Shaping a minibinder for a bacterial YchJ-like protein

The surface this binder covers spans helices, strands and loops of a bacterial YchJ-like middle NTF2-like domain-containing protein. It is rich in aromatic side chains, with several aspartates alongside.

The target: MTKEKLCPCGSKLKYDNCCQIFIDRIKLPKTPEQLMRSRYTAYSMANIDYIQETMCGDALQDFDALDARNWAQSVKWLKLEVVRSNMSTEYTGIVEFIAYYRYHNKKHRLHEVSQFELIDQRWYYTGQLNL

The starting 80-residue minibinder: QRYVEDAKEFDEIVNSEKFYSLLGYKSVEEQQRELSMPMTPLFYYVADLYAHSKRTGKKEELDAAVAKYRKLLERQRRRQ

Modelled complex:
Amino acid sequence: MTKEKLCPCGSKLKYDNCCQIFIDRIKLPKTPEQLMRSRYTAYSMANIDYIQETMCGDALQDFDALDARNWAQSVKWLKLEVVRSNMSTEYTGIVEFIAYYRYHNKKHRLHEVSQFELIDQRWYYTGQLNL
Amino acid sequence: QRYVEDAKEFDEIVNSEKFYSLLGYKSVEEQQRELSMPMTPLFYYVADLYAHSKRTGKKEELDAAVAKYRKLLERQRRRQ
Repeated sequence: MTKEKLCPCGSKLKYDNCCQIFIDRIKLPKTPEQLMRSRYTAYSMANIDYIQETMCGDALQDFDALDARNWAQSVKWLKLEVVRSNMSTEYTGIVEFIAYYRYHNKKHRLHEVSQFELIDQRWYYTGQLNL
Repeated sequence: QRYVEDAKEFDEIVNSEKFYSLLGYKSVEEQQRELSMPMTPLFYYVADLYAHSKRTGKKEELDAAVAKYRKLLERQRRRQ
């Protein structure tokens, strides 16, 4: 009962008090960082429906859910580091992160600056910026 | 499905000039900088097909996946 895992997103909070509330649609993320952390956690669980539901614009048009599910099932996520997160305007924000994962028994590193937009009081992932 | 057998083979493929130029990158550094979380599934799928094509000589699936990857990369670059 009290043996609860920490959230995969690295927040140091318990999963059921962190990303689970967003992934299970109990609450909406209030910040780009909360959304980004929940999307990382969803990827780690191969919950691609959540990934797809939290995208909009050209990023959604480019998204292939079958490819994403197949890949997510073959990857072990190791660590997430949030480097920075900022509101660019009251309707837009960014999160810069580094994610570490294992694929084919080798450690890999992904470094992304993700863009987010607030649309009808919901945050969406809209793409990435070059560093 | 799993044509890439181990991490050494994977590293050789994704660091090779033939592979990164096939995808539309000028260097490994550009590839690493521009890879996004949503694009990683197709990236690894192409790497697997590349290994398969080297073993079998079959290029049809590889060519299709490369074409798809290049279109997505171009669209990502235009959003910049």

At the start, the binder's fourth helix lies against target aromatics including W71, W77 and Y101. Its fifth helix faces the aspartates, and its first reaches target K106. Every structure and outcome here is a computer prediction, not a measurement. Each trial mutates the incumbent, the best design so far, and only an improvement replaces it.

How does D11E/L35Q/D48A/K68M fare against the starting design? It is predicted to fare worse. Binder D11 has a salt bridge to target K106, and binder K68 pairs with target D64 and D67. Uncharged methionine cannot form such bridges, a plausible cost, though the variant cannot be placed reliably.

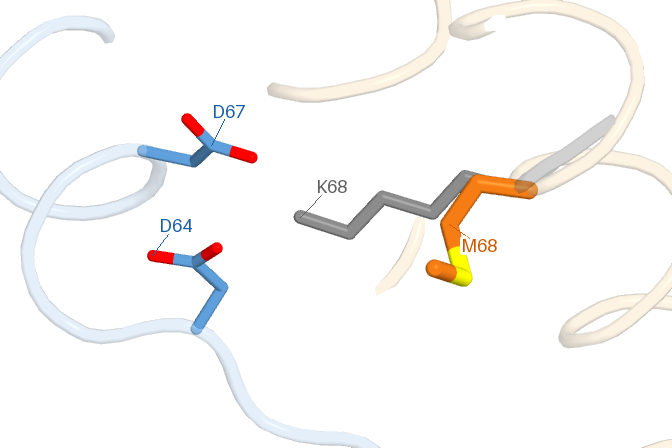
K68M, overlaid on the earlier pose near target D64 and D67, with the old side chain gray, the new one orange and target residues blue. Throughout, dashed lines are the polar contacts of just the one model drawn; some don't hold up in repeat predictions, and the text doesn't count them.

Would F10E/R75K disrupt binding? No, predicted binding is about the same. Binder F10 rests against target Y103 and H108, and binder R75 pairs with target D62. Lysine keeps the charge while glutamate gives up the ring, but the variant's pose is too uncertain to explain the tie.

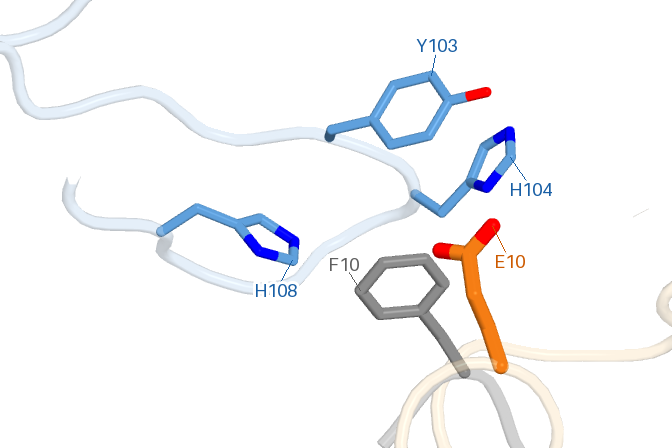
F10E beside target Y103, H104 and H108.

Is binding better after Y44L/Y45K/D48E/R79A? Yes, it is predicted to be far better, and this becomes the incumbent. Leucine keeps only target Y103 of the tyrosine's partners, and alanine drops a salt bridge to target D62. However, two idle binder positions now reach target W71: K45 also pairs with target D67, and the longer E48 hydrogen-bonds to target Y103 and H104. These links may outweigh the losses, though the credit cannot be divided.

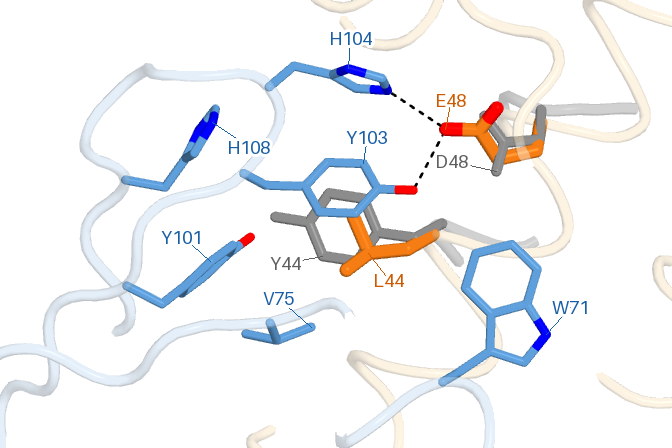
Y44L and D48E among target W71, Y101, Y103 and H104.

Would F10K/R33W/M37H/K45W bind better or worse than the incumbent? Far worse, by prediction, with no dependable pose. Binder M37 normally nestles among target Y40, Y43, W77 and F97, where a polar histidine probably fits poorly. The binder also gives up its F10 ring and K45 charge.

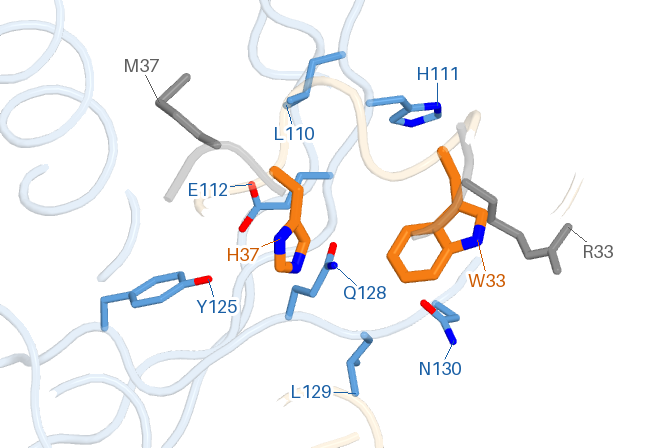
M37H and R33W, overlaid on the earlier pose near target L110, H111, E112 and N130.

Does A7R/E34R make this a better binder? No, a far worse one in the prediction. Binder A7 sits against target K106, while binder E34 hydrogen-bonds to target Q128 and N130. Arginine beside that lysine could bring crowding and repulsion, but no reliable pose confirms it.

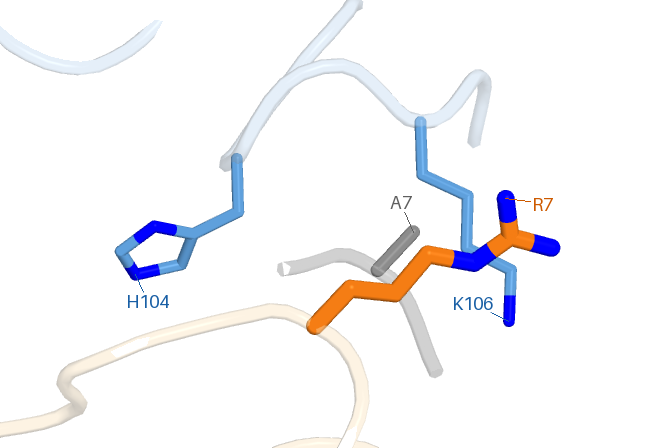
A7R next to target H104 and K106.

Does D11N/L44I/E48V/K68R weaken the interaction? Yes, the modelled interaction weakens. Asparagine loses the salt bridge to target K106, and valine cannot make the hydrogen bonds to target Y103 and H104. Isoleucine adds contact with target W71 and arginine reaches more of the aspartates, apparently without making up the difference.

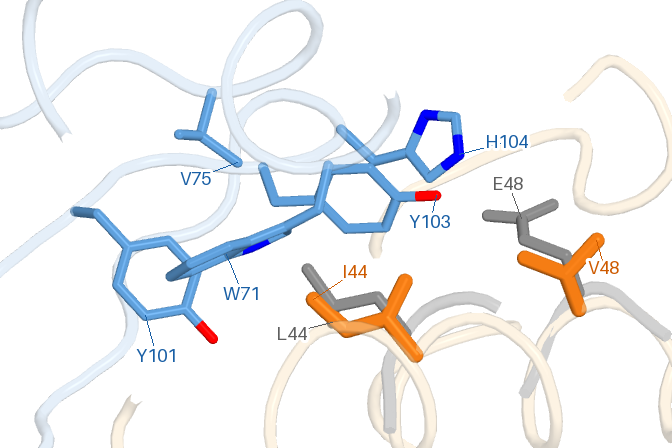
L44I and E48V near target W71, Y103 and H104.

How does T40V/A79R compare with the incumbent? It is predicted to fare better, and both mutations carry forward. The restored arginine meets target D58 and forms a salt bridge with target D62. Valine only grazes target W77, Y101 and L110, but trading threonine's hydroxyl for a methyl may suit these greasy neighbors.

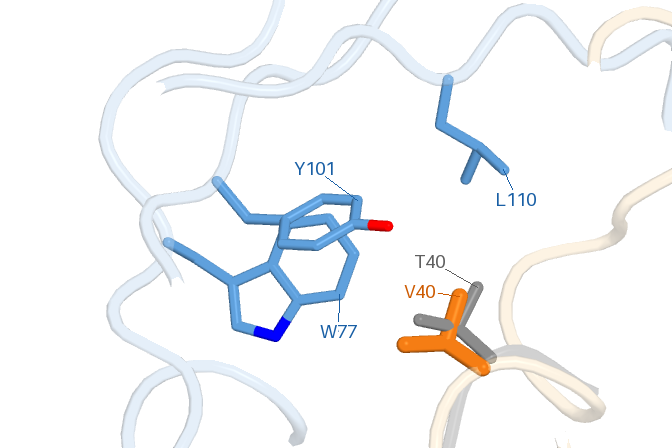
T40V facing target W77, Y101 and L110.

Would P38F/E48D disrupt binding? No, computed binding looks undisturbed. Phenylalanine keeps proline's contacts with target M55 and F63 but loses Y125. The shorter aspartate stays against target W71 without the hydrogen bonds to Y103 and H104. New bonds from binder R2 to target N70 and S74 may compensate.

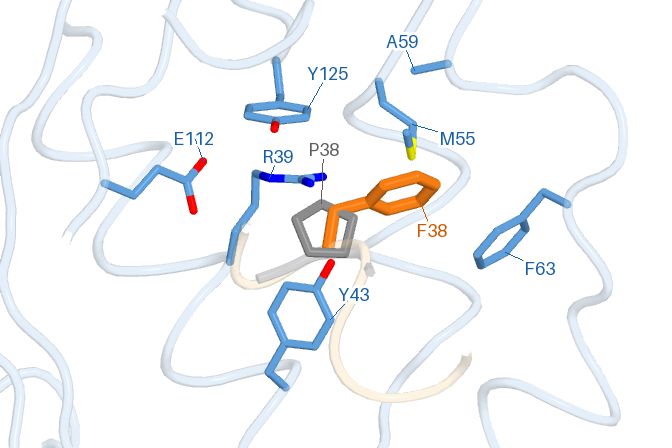
P38F among target M55, F63 and Y125.

Is binding better after V4A/E48D? No, it is predicted to be worse. Alanine retains little of valine's contact with target H104. Aspartate this time keeps the hydrogen bonds to target Y103 and H104 but leaves W71, as does binder R2. The thinner packing could be responsible.

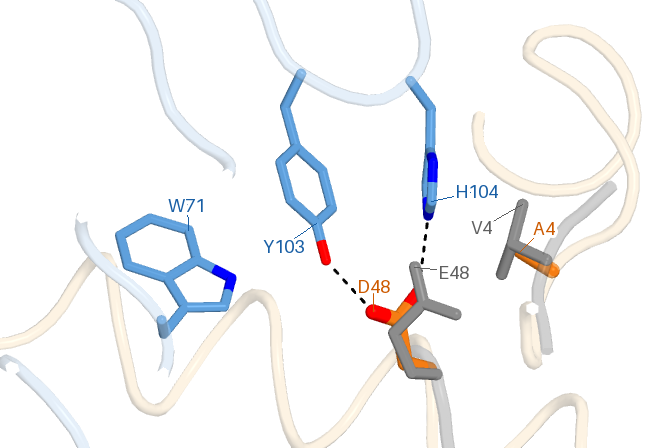
E48D and V4A around target W71, Y103 and H104.

Would A7G/L44Y bind better or worse? Worse, according to the prediction. Tyrosine regains target W71 and Y101, including a hydrogen bond, so its own contacts do not explain the drop. Glycine, like the alanine before it, hardly reaches the target, but it may loosen the binder's first helix.

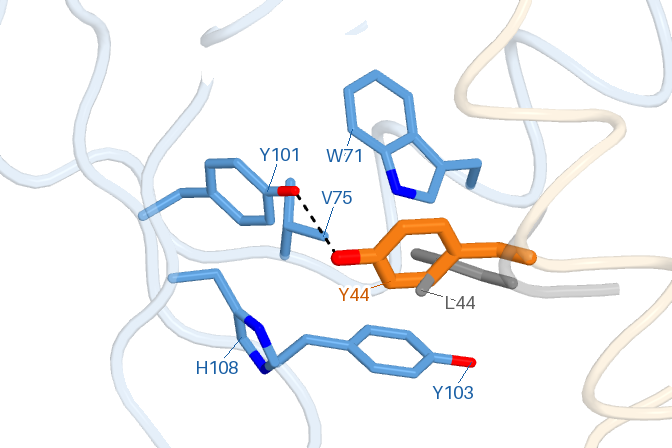
L44Y beside target W71, Y101 and Y103.

Does V40S/K45Y improve the binder? No, it is expected to bind far worse, and its placement is uncertain. Serine puts a small polar group where valine faces target W77, Y101 and L110, and tyrosine cannot keep lysine's salt bridge to target D67. Either change could hurt.

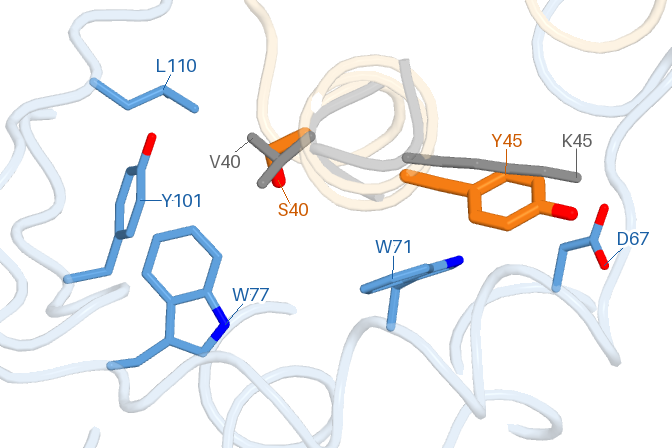
V40S and K45Y with target D67, W71, W77, Y101 and L110.

Does V4I/L44Y weaken the interaction? Yes, the predicted interaction is far weaker. Isoleucine still meets target H104, and tyrosine again adds target W71 and Y101, while binder R2 and K45 lose their hold on that tryptophan. As the mutation shared with A7G/L44Y, the tyrosine is suspect: its bulk may disturb its neighbors.

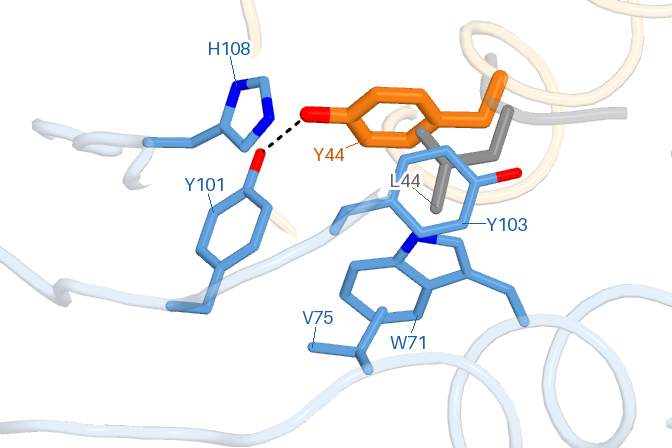
L44Y among target W71, V75, Y101, Y103 and H108.

How does V4L/R33W/E48Y/K68R fare? It is predicted to fare far worse. Leucine, tryptophan and arginine add contacts with target H104, H111 and D62, respectively. Against that, tyrosine loses glutamate's hydrogen bonds to target Y103 and H104, and binder E34 loses its backbone bond to target Q128. Those polar links may matter more than the additions.

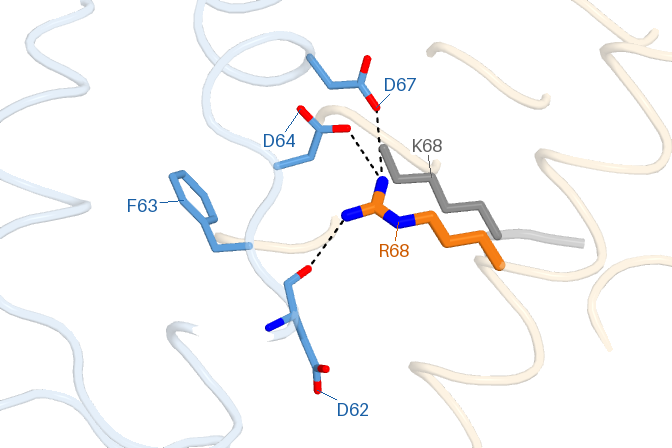
K68R near target D62, D64 and D67.

Would M37G/R79Q disrupt binding? Yes, modelled binding suffers badly. Glycine keeps the backbone hydrogen bond to target E112 but empties the pocket formed by target Y40, Y43, W77, F97 and L110. That is probably costly, although glutamine also trades a salt bridge with target D62 for a bond to the backbone of target T126.

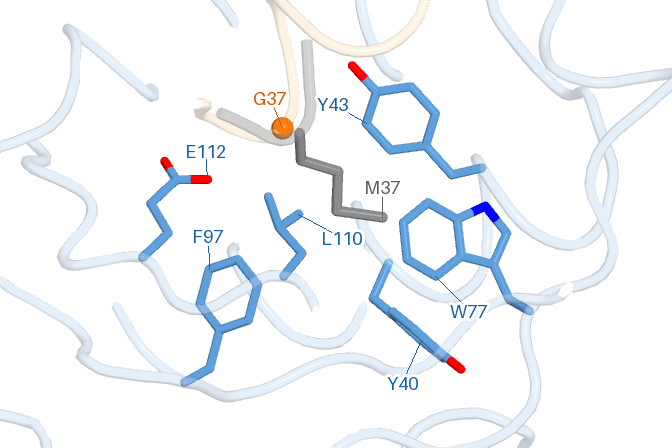
M37G amid target Y40, Y43, W77, F97, L110 and E112.

Is binding better after R2M/S36N? No, it is predicted to be about unchanged. Methionine keeps target W71 and adds S74 and Y103, while asparagine adds target E112 and a hydrogen bond to Q128. The contacts do not reveal why these extras bring no gain.

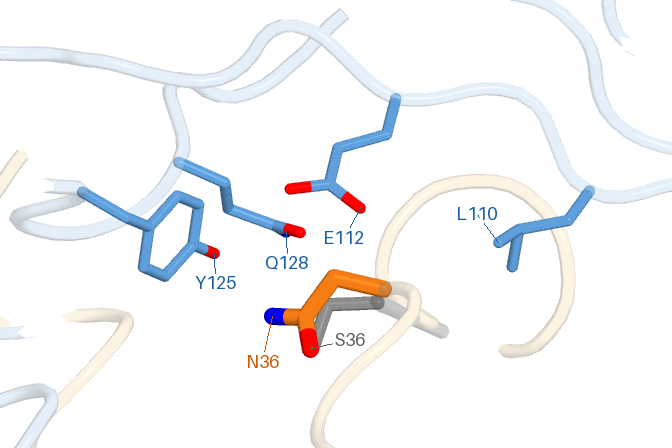
S36N beside target E112 and Q128.

Would V40L/L72I bind better or worse than the incumbent? Better, by prediction, so both mutations are kept. Leucine settles against target W77 and Y101, which valine only brushes, and isoleucine preserves the contact with target D62. Fuller hydrophobic packing at binder position 40 is the likelier cause, though it is not tested alone.

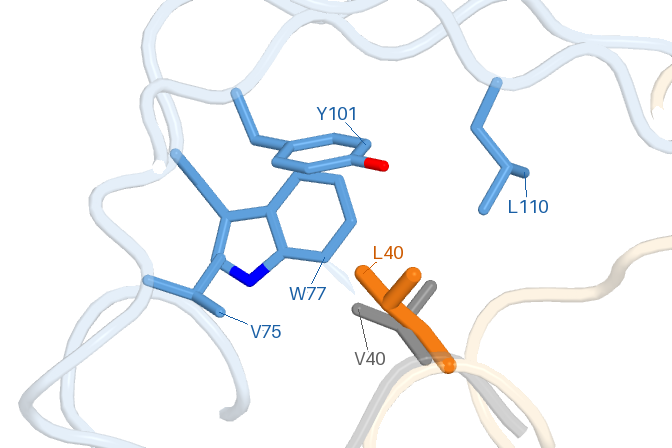
V40L facing target V75, W77, Y101 and L110.

Does V4A/Y25A make a better binder? No, it is about the same in the prediction. Alanine at binder position 4 again pulls back from target H104, suggesting that this contact is dispensable here. Binder position 25 has no consistent target partner with either side chain.

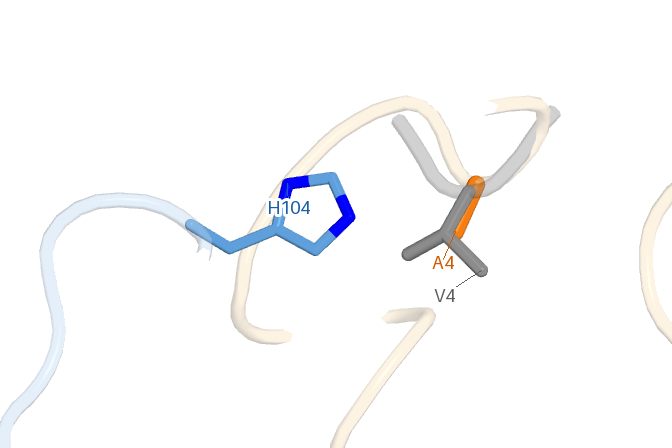
V4A next to target H104.

Does Q1A/D11H/E34S/M37I weaken the interaction? No, the computed interaction is essentially unaffected. Isoleucine holds most of methionine's pocket, missing only target Y40. Histidine loses target K106, serine loses target N130 but keeps the backbone bond to Q128, and the binder's first residue remains peripheral.

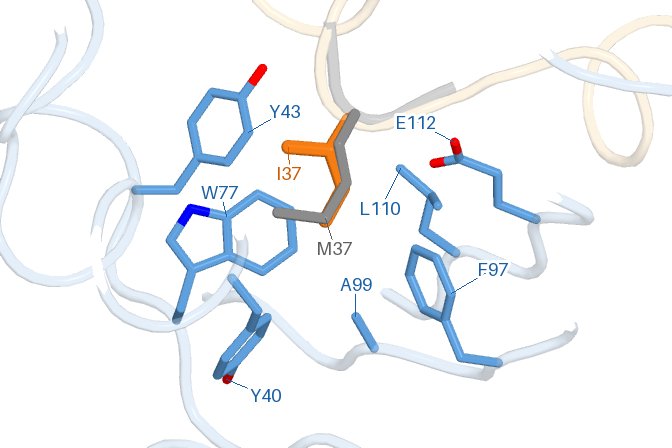
M37I among target Y40, Y43, W77, F97 and L110.

The best design overall is the one produced by V40L/L72I. It differs from the start by T40L/Y44L/Y45K/D48E/L72I and is predicted to bind far better, with a confidently modelled interface.

Its sequence: QRYVEDAKEFDEIVNSEKFYSLLGYKSVEEQQRELSMPMLPLFLKVAELYAHSKRTGKKEELDAAVAKYRKILERQRRRQ

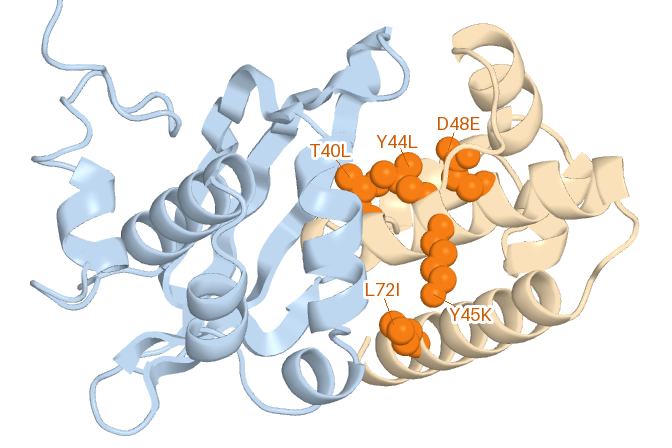
The final complex, with the target pale blue, the binder pale orange and side chains that differ from the start as orange spheres.

What does this target want? Mutations always come in groups here, so preferences at single positions are inferences. The predictions favor a hydrophobic center on the binder's fourth helix: methionine or isoleucine at 37 to fill the aromatic pocket, leucine at 40 to reach target W77 and Y101, and leucine at 44 against target Y103.

Around that center, they favor long, charged side chains: binder K45 for target D67, binder E48 for target Y103 and H104, and basic residues at binder positions 68, 75 and 79 along the acidic stretch. They disfavor glycine or histidine at binder position 37, serine at 40, aromatics at 44, 45 or 48, and arginines placed together at 7 and 34. Extra contacts alone do not ensure better predicted binding, so the pattern to follow is a filled pocket with its surrounding salt bridges and hydrogen bonds intact.